A lysine on a helix of the target, a DUF1318 domain-containing protein from Shewanella, offered a binder two kinds of chemistry: a long hydrocarbon stem to lie against and a charged tip to pair with. Facing it was a 68-residue minibinder with two helices.

Target sequence: MKSRFALATAVCLTSLLWCATAWAMTLQQAKTARLVGEQANGYLGVVIPSPETQQLVLTVNAERKHYYQIIAERNKISLDKIATLAAQKAIEAAEPGHMIQTPQGKWLKK

Starting binder sequence: PSPSKIRKIIILFLFIIEIIILYKKLEEIRRRRKNGGGSEEEEEEEKILSVQLQLNIYQVIIFIQELQ

Modelled complex:
């Protein structure tokens, strides 16, 4: 009886988490629709403003900044340098048709 | 598989290859530094390579999450 309740609880919690993510715009969807793009500074940028794109960008950039801070502290290198190095990799990884930003700040379709 | 997924797999593979190359370079530099042969230029190179390794690992994690 106790193991059935634990399993049912885990399935319910997993299902609720899955449903919540299904209602949010994914990063892949936003990139494919050209609503967001990779900036030259290492952070995601809003190409077409909306409540969904602005929230997505804030969430993704908060995670990126946290990771960049860990790398910067570990290696004693500035946060901005880490972000710039990461930009090169993110733009390199961008799929054809996704938006990328030039060093001059212009949006291009890759 | 779609052309988009094939491209992601190729890029993922390229990042993994770069991780292996960077790891070997770092191991060699760290071996030299342990033997007392470190210079300030080698210390700076180690930092840059370590950062590039960590960023490549981060990119691989992102690609795996996007393949879901």
């Amino acid at each position: 009886m106790k193991s059935r309740f634990a399993l049912a609880t885990a399935v319910c919690l997993t299902s609720l988490l899955w449903c919540a993510t299904a209602w949010a715009m994914t990063l892949q969807q936003a990139k494919t629709a050209r609503l967001v793009g990779e900036q030259a500074n290492g952070y995601l940028g809003v190409v077409i403003p909306s409540p969904e794109t602005q929230q997505l960008v804030l969430t993704v950039n908060a995670e990126r900044k946290h990771y960049y801070q860990i790398i910067a502290e570990r290696n004693k290198i500035s946060l901005d340098k880490i972000a710039t190095l990461a930009a090169q990799k993110a733009i390199e990884a961008a799929e054809p048709g996704h938006m990328i930003q030039t060093p001059q700040g212009k949006w291009l379709k890759k | 598989p779609s052309p988009s997924k094939i491209r992601k797999i190729i890029i993922l593979f390229l990042f993994i290859i770069e991780i292996i190359i960077l790891y070997k370079k770092l191991e060699e530099i760290r071996r030299r530094r342990k033997n007392g042969g470190g210079s300030e230029e080698e210390e700076e190179e180690e930092k840059i390579l370590s950062v590039q390794l960590q960023l490549n690992i981060y990119q691989v994690i992102i690609f795996i999450q996007e393949l879901q």

Every structure and binding outcome described here was predicted by computer, and none was measured.

That lysine, Lys89, met both binder helices. The first helix also covered target residues Ala93, Glu95 and Pro96, while the second lay along a largely nonpolar surface running from Tyr67 to Ala86. Each substitution was made in the best binder so far, called the incumbent.

## Design 1: Leu55Asp

Leu55Asp probably impaired binding severely, according to the prediction, and was discarded. On the second helix, the leucine had nestled among target Tyr68, Ile71, Leu85, Ala86 and Lys89. The variant could not be placed reliably, plausibly because burying a carboxylate there would strip away its water while losing hydrophobic contact.

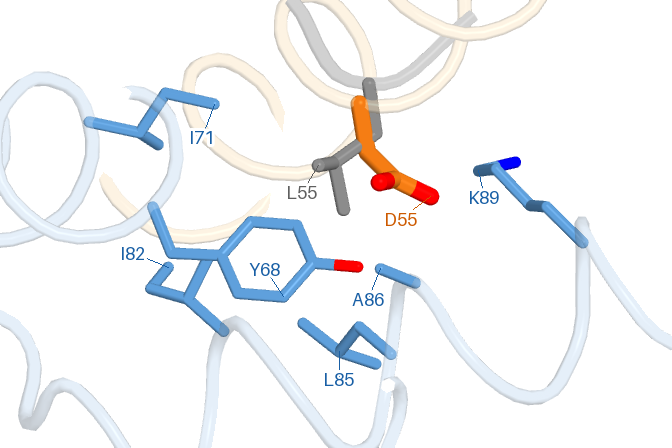
Leu55Asp overlaid on the earlier pose near target Tyr68, Ile71, Leu85 and Lys89, with the old side chain gray, the new one orange and target residues blue. In every panel, a dashed line is a polar contact in that particular model; some don't hold up in repeat predictions, and the text doesn't count them.

## Design 2: Gln52His

In simulations of the complex, the Gln52His variant was predicted to bind more favorably than the incumbent and replaced it. The glutamine, on the second helix, had only grazed target Lys89, whereas histidine lay against it and formed a hydrogen bond. An imidazole offers both a flat face and an acceptor nitrogen, which apparently outweighed the loss of a hydrogen bond between binder Lys8 and target Gln28.

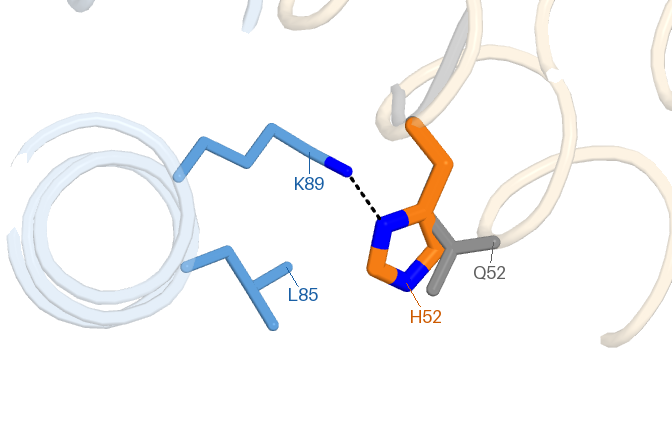
Gln52His beside target Leu85 and Lys89.

## Design 3: Leu12Ile

Following Leu12Ile, the binder was predicted to bind about as strongly as before, so the leucine stayed. Neither isomer made lasting contact with the target from this first-helix position. Binder Lys8 regained its hydrogen bond to target Gln28, without evident benefit.

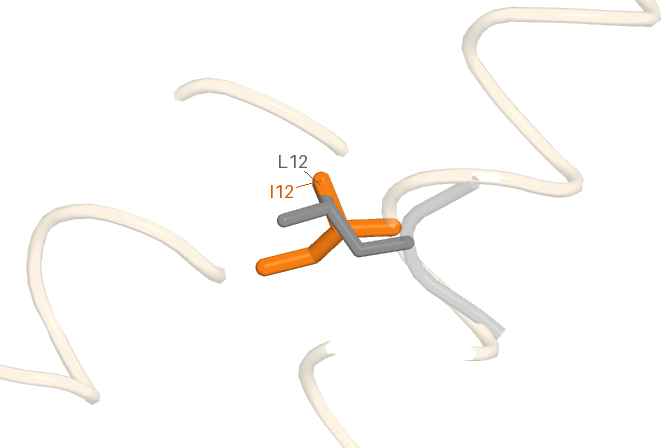
Leu12Ile, with no target residue near enough to be drawn.

## Design 4: Lys8Asn

Lys8Asn probably made no real difference to modelled binding and was not kept. The lysine had rested against target Glu95 in a salt bridge, while asparagine found no steady partner. Ion pairs near solvent often earn little because water competes for both charges, which may have been the case here.

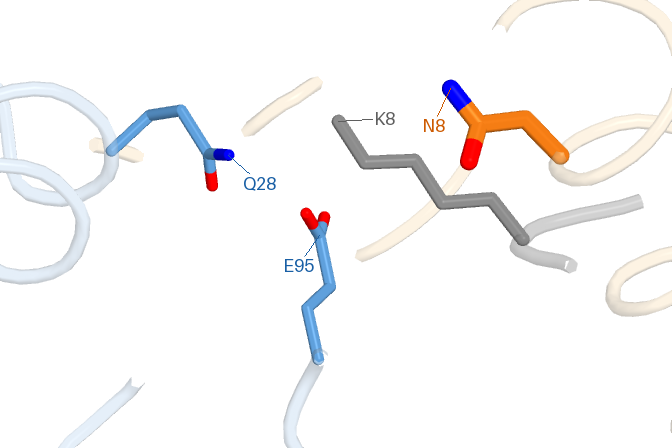
Lys8Asn with target Gln28 and Glu95.

## Design 5: Glu66Val

The Glu66Val variant was computed to bind far less favorably than the incumbent and was dropped. The glutamate, near the end of the second helix, had formed a salt bridge with target Lys31. Valine left the binding geometry uncertain. It cannot pair with a charge and is a poorer helix former, and either property could have contributed.

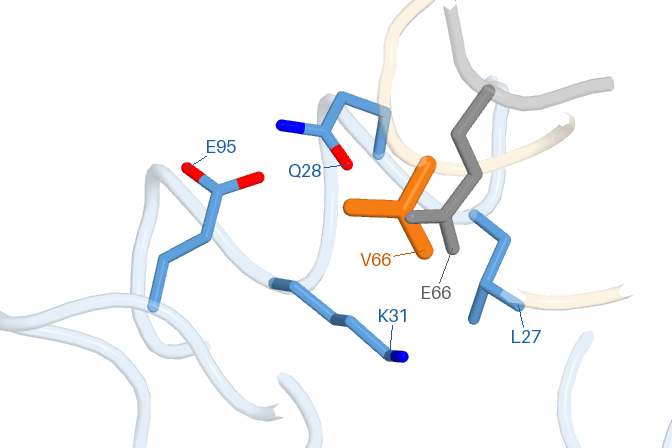
Glu66Val overlaid on the earlier pose, near target Leu27, Gln28 and Lys31.

## Design 6: Val51Phe

Following Val51Phe, predicted binding was much weaker, and the valine was retained. It had fitted against target Ile71, Asn75 and Ile82 from the second helix. No dependable arrangement emerged with phenylalanine, suggesting that this niche had room for a small hydrophobic group but not an aromatic ring.

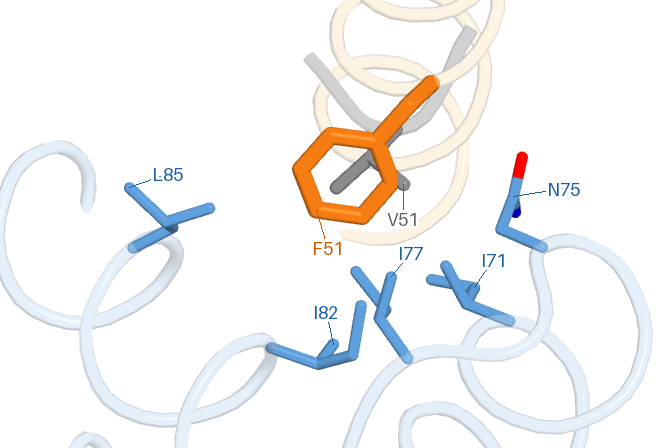
Val51Phe among target Ile71, Asn75, Ile77 and Ile82.

## Design 7: His52Tyr

His52Tyr was predicted to impair binding greatly and was rejected. Histidine had both touched and hydrogen-bonded to target Lys89, but the tyrosine variant had no well-defined position on the target. Aromatic character alone seemed insufficient, perhaps because tyrosine is larger and holds its polar group farther out.

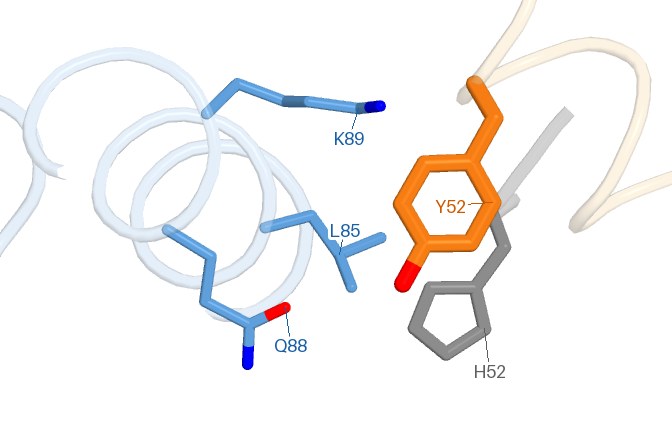
His52Tyr beside target Leu85, Gln88 and Lys89.

## Design 8: Gln54Ile

In simulations, the Gln54Ile variant was predicted to bind less favorably, and the incumbent stood. Isoleucine preserved the backbone hydrogen bond with target Tyr67 and the contact with Ile71, and added packing against Tyr67, but it lost glutamine's hydrogen bond to Arg74. Elsewhere, binder Ile11, Ser50 and Leu55 lost their respective contacts with target Ala93, Asn75 and Ile71. The branched side chain may have shifted how the whole binder sat.

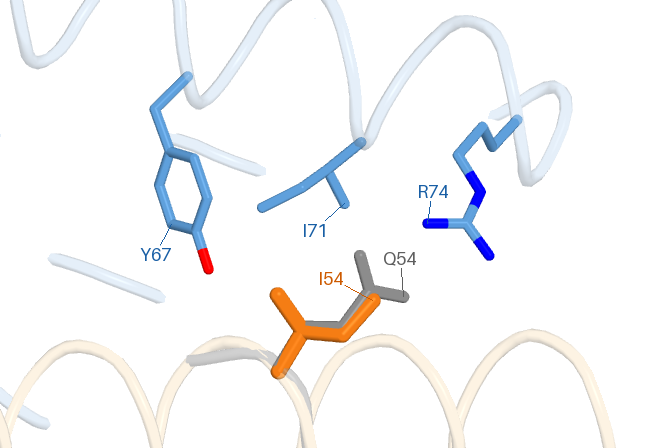
Gln54Ile with target Tyr67, Ile71 and Arg74, the old binder overlaid on the new pose.

## Design 9: Leu55Phe

Following Leu55Phe, the binder was expected to bind far more weakly, so leucine remained. Its contacts with target Ile71, Leu85, Ala86 and Lys89 gave way to a complex too uncertain to interpret. Taken with the aspartate result, this suggested that the site selected for size and shape as well as hydrophobicity.

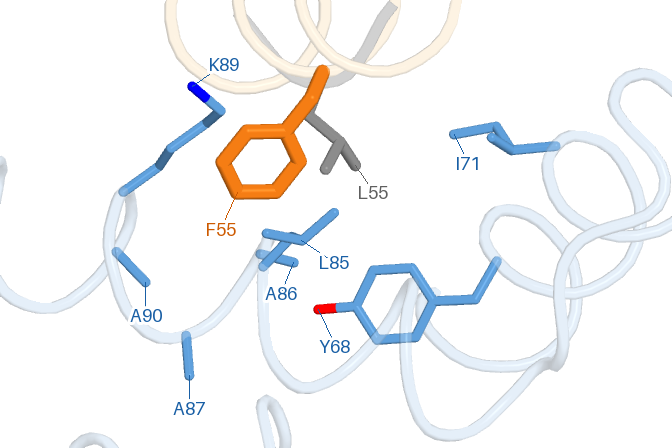
Leu55Phe overlaid on the earlier pose, among target Tyr68, Ile71, Leu85, Ala86 and Lys89.

## Design 10: His52Arg

His52Arg probably weakened binding sharply, as computed, and was set aside. It removed the histidine's hydrogen bond and packing with target Lys89, and no trustworthy binding mode took their place. Arginine would bring a positive charge near the lysine and, like tyrosine, may simply have been too long.

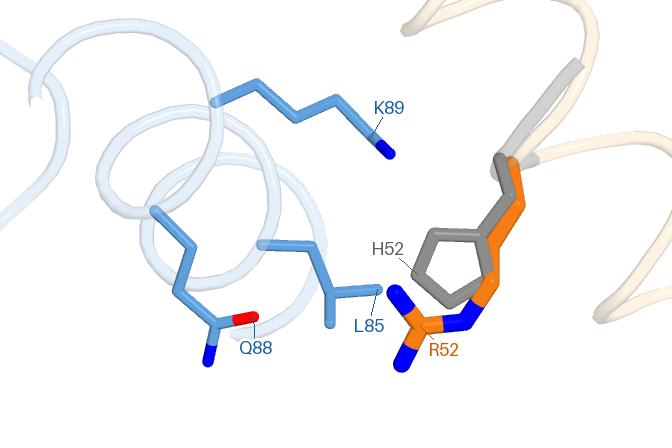
His52Arg overlaid on the earlier pose, beside target Leu85, Gln88 and Lys89.

## Design 11: Glu66Ser

In the modelled complex, the Glu66Ser variant was predicted to bind less favorably than the incumbent and was not adopted. The salt bridge to target Lys31 was again forfeited, and the binder's placement was again doubtful. Setbacks with two quite different neutral residues pointed to a role for the charge, although serine cost less than valine.

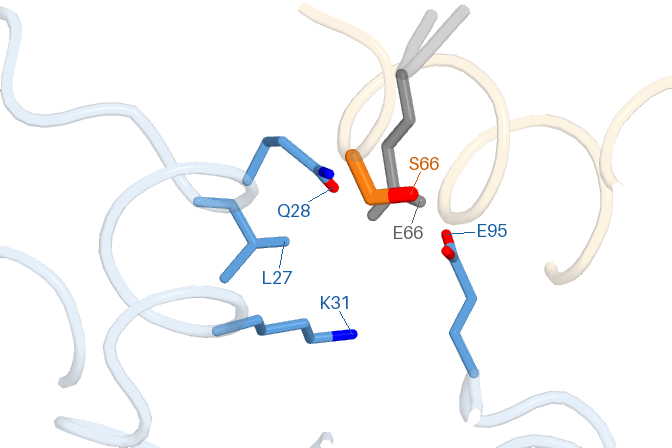
Glu66Ser near target Leu27, Gln28 and Lys31.

## Design 12: Tyr58Ile

Following Tyr58Ile, computed binding was far weaker, and the tyrosine stayed. Its ring had leaned on target Tyr67 from the second helix, whereas the variant found no convincing fit. A short, branched side chain presumably could not reproduce the broad contact between aromatic residues.

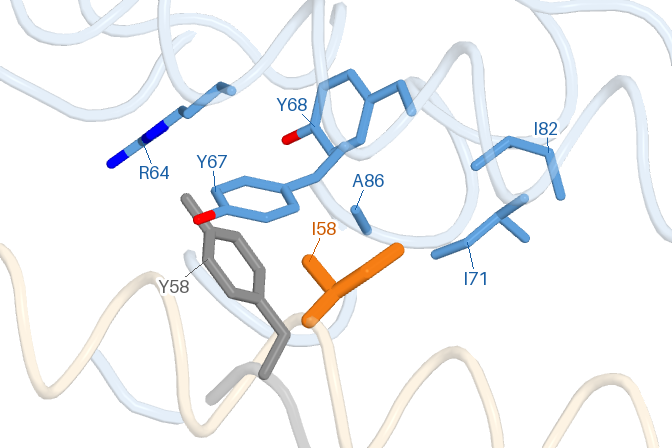
Tyr58Ile with target Arg64, Tyr67, Tyr68 and Ile71.

## Design 13: Glu18Gln

Glu18Gln made no appreciable difference to predicted binding and was not carried forward. This first-helix glutamate had formed a salt bridge with target Lys89 in the starting design but scarcely reached it in the incumbent. Glutamine merely brushed target Glu92, so there seemed little to lose or gain.

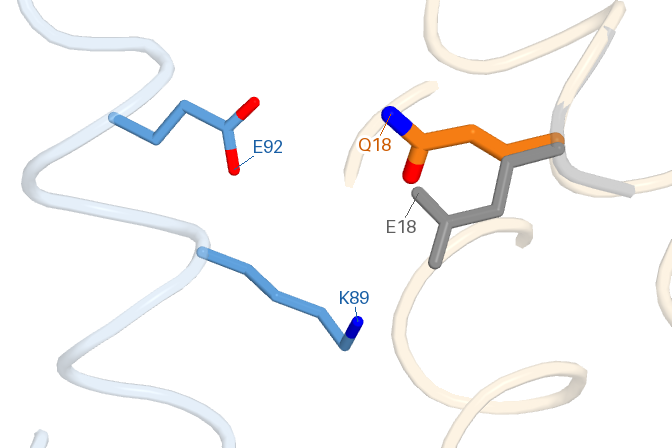
Glu18Gln with target Lys89 and Glu92.

## Design 14: Tyr58Glu

In simulations, the Tyr58Glu variant was predicted to bind much less favorably than the incumbent and was discarded. Without the ring that had met target Tyr67, the binder again could not be positioned with confidence. Neither an aliphatic nor an acidic replacement had served, which supported a need for aromatic surface here.

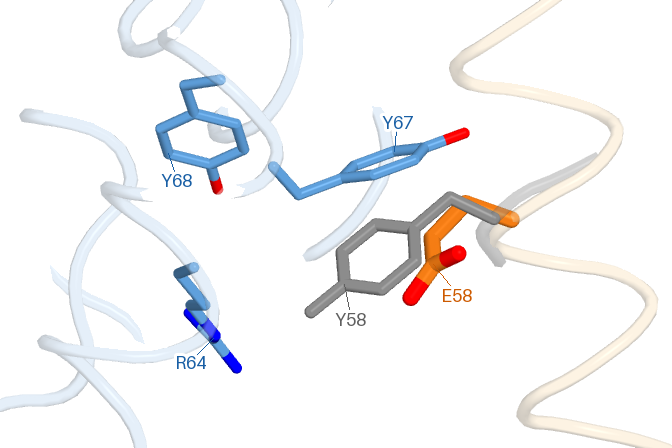
Tyr58Glu near target Arg64, Tyr67 and Tyr68.

## Design 15: Ile11Met

Following Ile11Met, the binder was predicted to bind far more strongly, and it became the incumbent. On the first helix, isoleucine had touched target Ala93, while the longer, more flexible methionine lay against Glu92. Binder Arg7 gained hydrogen bonds to the backbone of target Ala93 and Ala94, though it also came near the like charge of Lys110.

Meanwhile, binder Lys8 lost its packing against target Glu95, and binder Gln54 its hydrogen bond to target Arg74. Methionine may have let the first helix settle better, but this mixed exchange did not fully explain so large a gain.

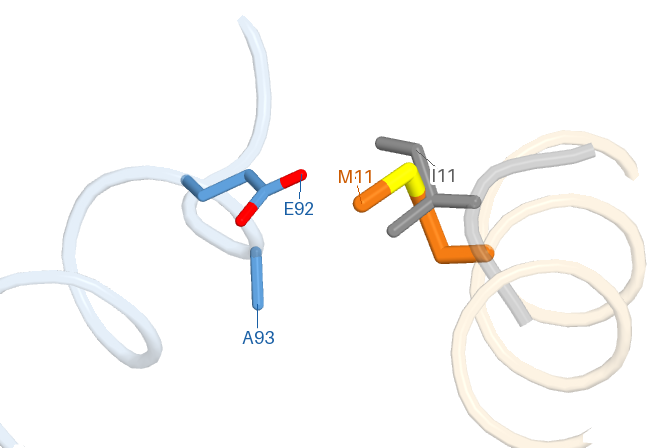
Ile11Met beside target Glu92 and Ala93.

## Design 16: Arg7Phe

Arg7Phe probably improved binding, judging by the prediction, and gave a new incumbent. Arginine had touched target Pro96 and hydrogen-bonded to the nearby backbone, at the price of sitting close to Lys110. Phenylalanine spread across target Ala93, Ala94, Glu95 and Pro96, where a helix gives way to a loop, and binder Gln54 recovered its bond to target Arg74. Broader packing and relief of charge repulsion likely more than repaid the lost hydrogen bonds.

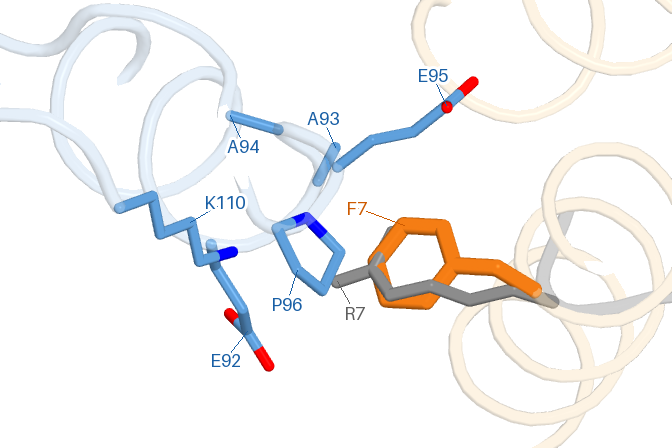
Arg7Phe with target Ala93, Ala94, Glu95, Pro96 and Lys110.

## Design 17: Gln59Met

The Gln59Met variant was computed to bind less favorably than the incumbent, so glutamine was retained. Both side chains lay against target Lys89 from the second helix, and binder Met11 even gained contact with target Ala93. The contacts did not account for the decline.

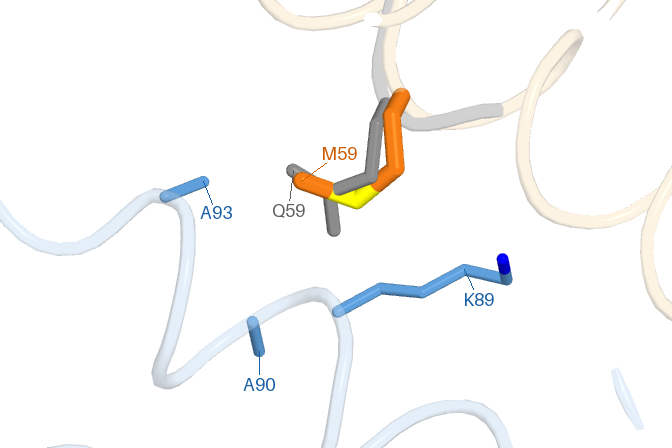
Gln59Met beside target Lys89, Ala90 and Ala93.

## Design 18: Asn56Asp

Following Asn56Asp, modelled binding was about as strong as before, and the incumbent was unchanged. This second-helix position stayed against target Lys89 and exchanged a hydrogen bond for a salt bridge, while binder Glu18 also paired with that lysine. The cost of desolvating the charges may have cancelled the added attraction.

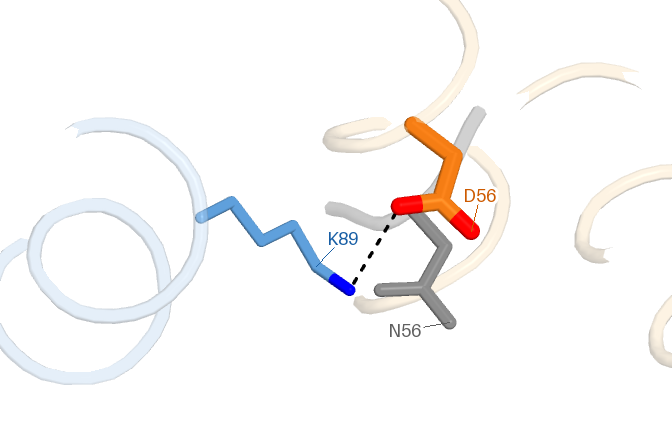
Asn56Asp beside target Lys89.

## The final design and its lessons

The best design overall was Arg7Phe + Ile11Met + Gln52His, reached in Design 16 and predicted to bind far better than the starting binder, with a confidently modelled interface.

Final binder sequence: PSPSKIFKIIMLFLFIIEIIILYKKLEEIRRRRKNGGGSEEEEEEEKILSVHLQLNIYQVIIFIQELQ

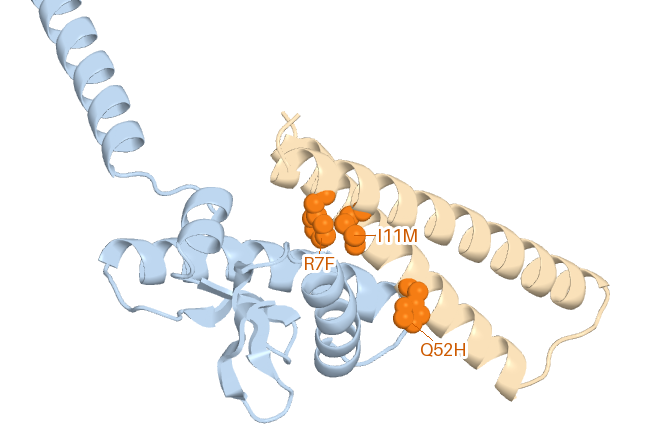
The whole final complex, with the target pale blue, the binder pale orange and the side chains of Arg7Phe + Ile11Met + Gln52His as orange spheres.

On the binder's second helix, the predictions favored a closely fitted core: small, nonpolar Val51 against target Ile71 and Ile82, aliphatic Leu55 in the neighboring hydrophobic patch, and aromatic Tyr58 against target Tyr67. Around it they preferred polar residues, with His52 and Gln59 at target Lys89 and Gln54 at target Arg74, while position 56 accepted asparagine or aspartate. They also favored glutamate at 66, although its salt bridge to target Lys31 was not among the final contacts.

On the first helix, they favored a flexible methionine at 11 and an uncharged aromatic ring at 7, together covering target Glu92 through Pro96. The substitutions tried at binder positions 8, 12 and 18 mattered little. The predictions argued against large rings at 51 or 55, an acid at 55, longer side chains at 52, loss of the ring at 58 or the charge at 66, and nonpolar replacements for the glutamines at 54 and 59.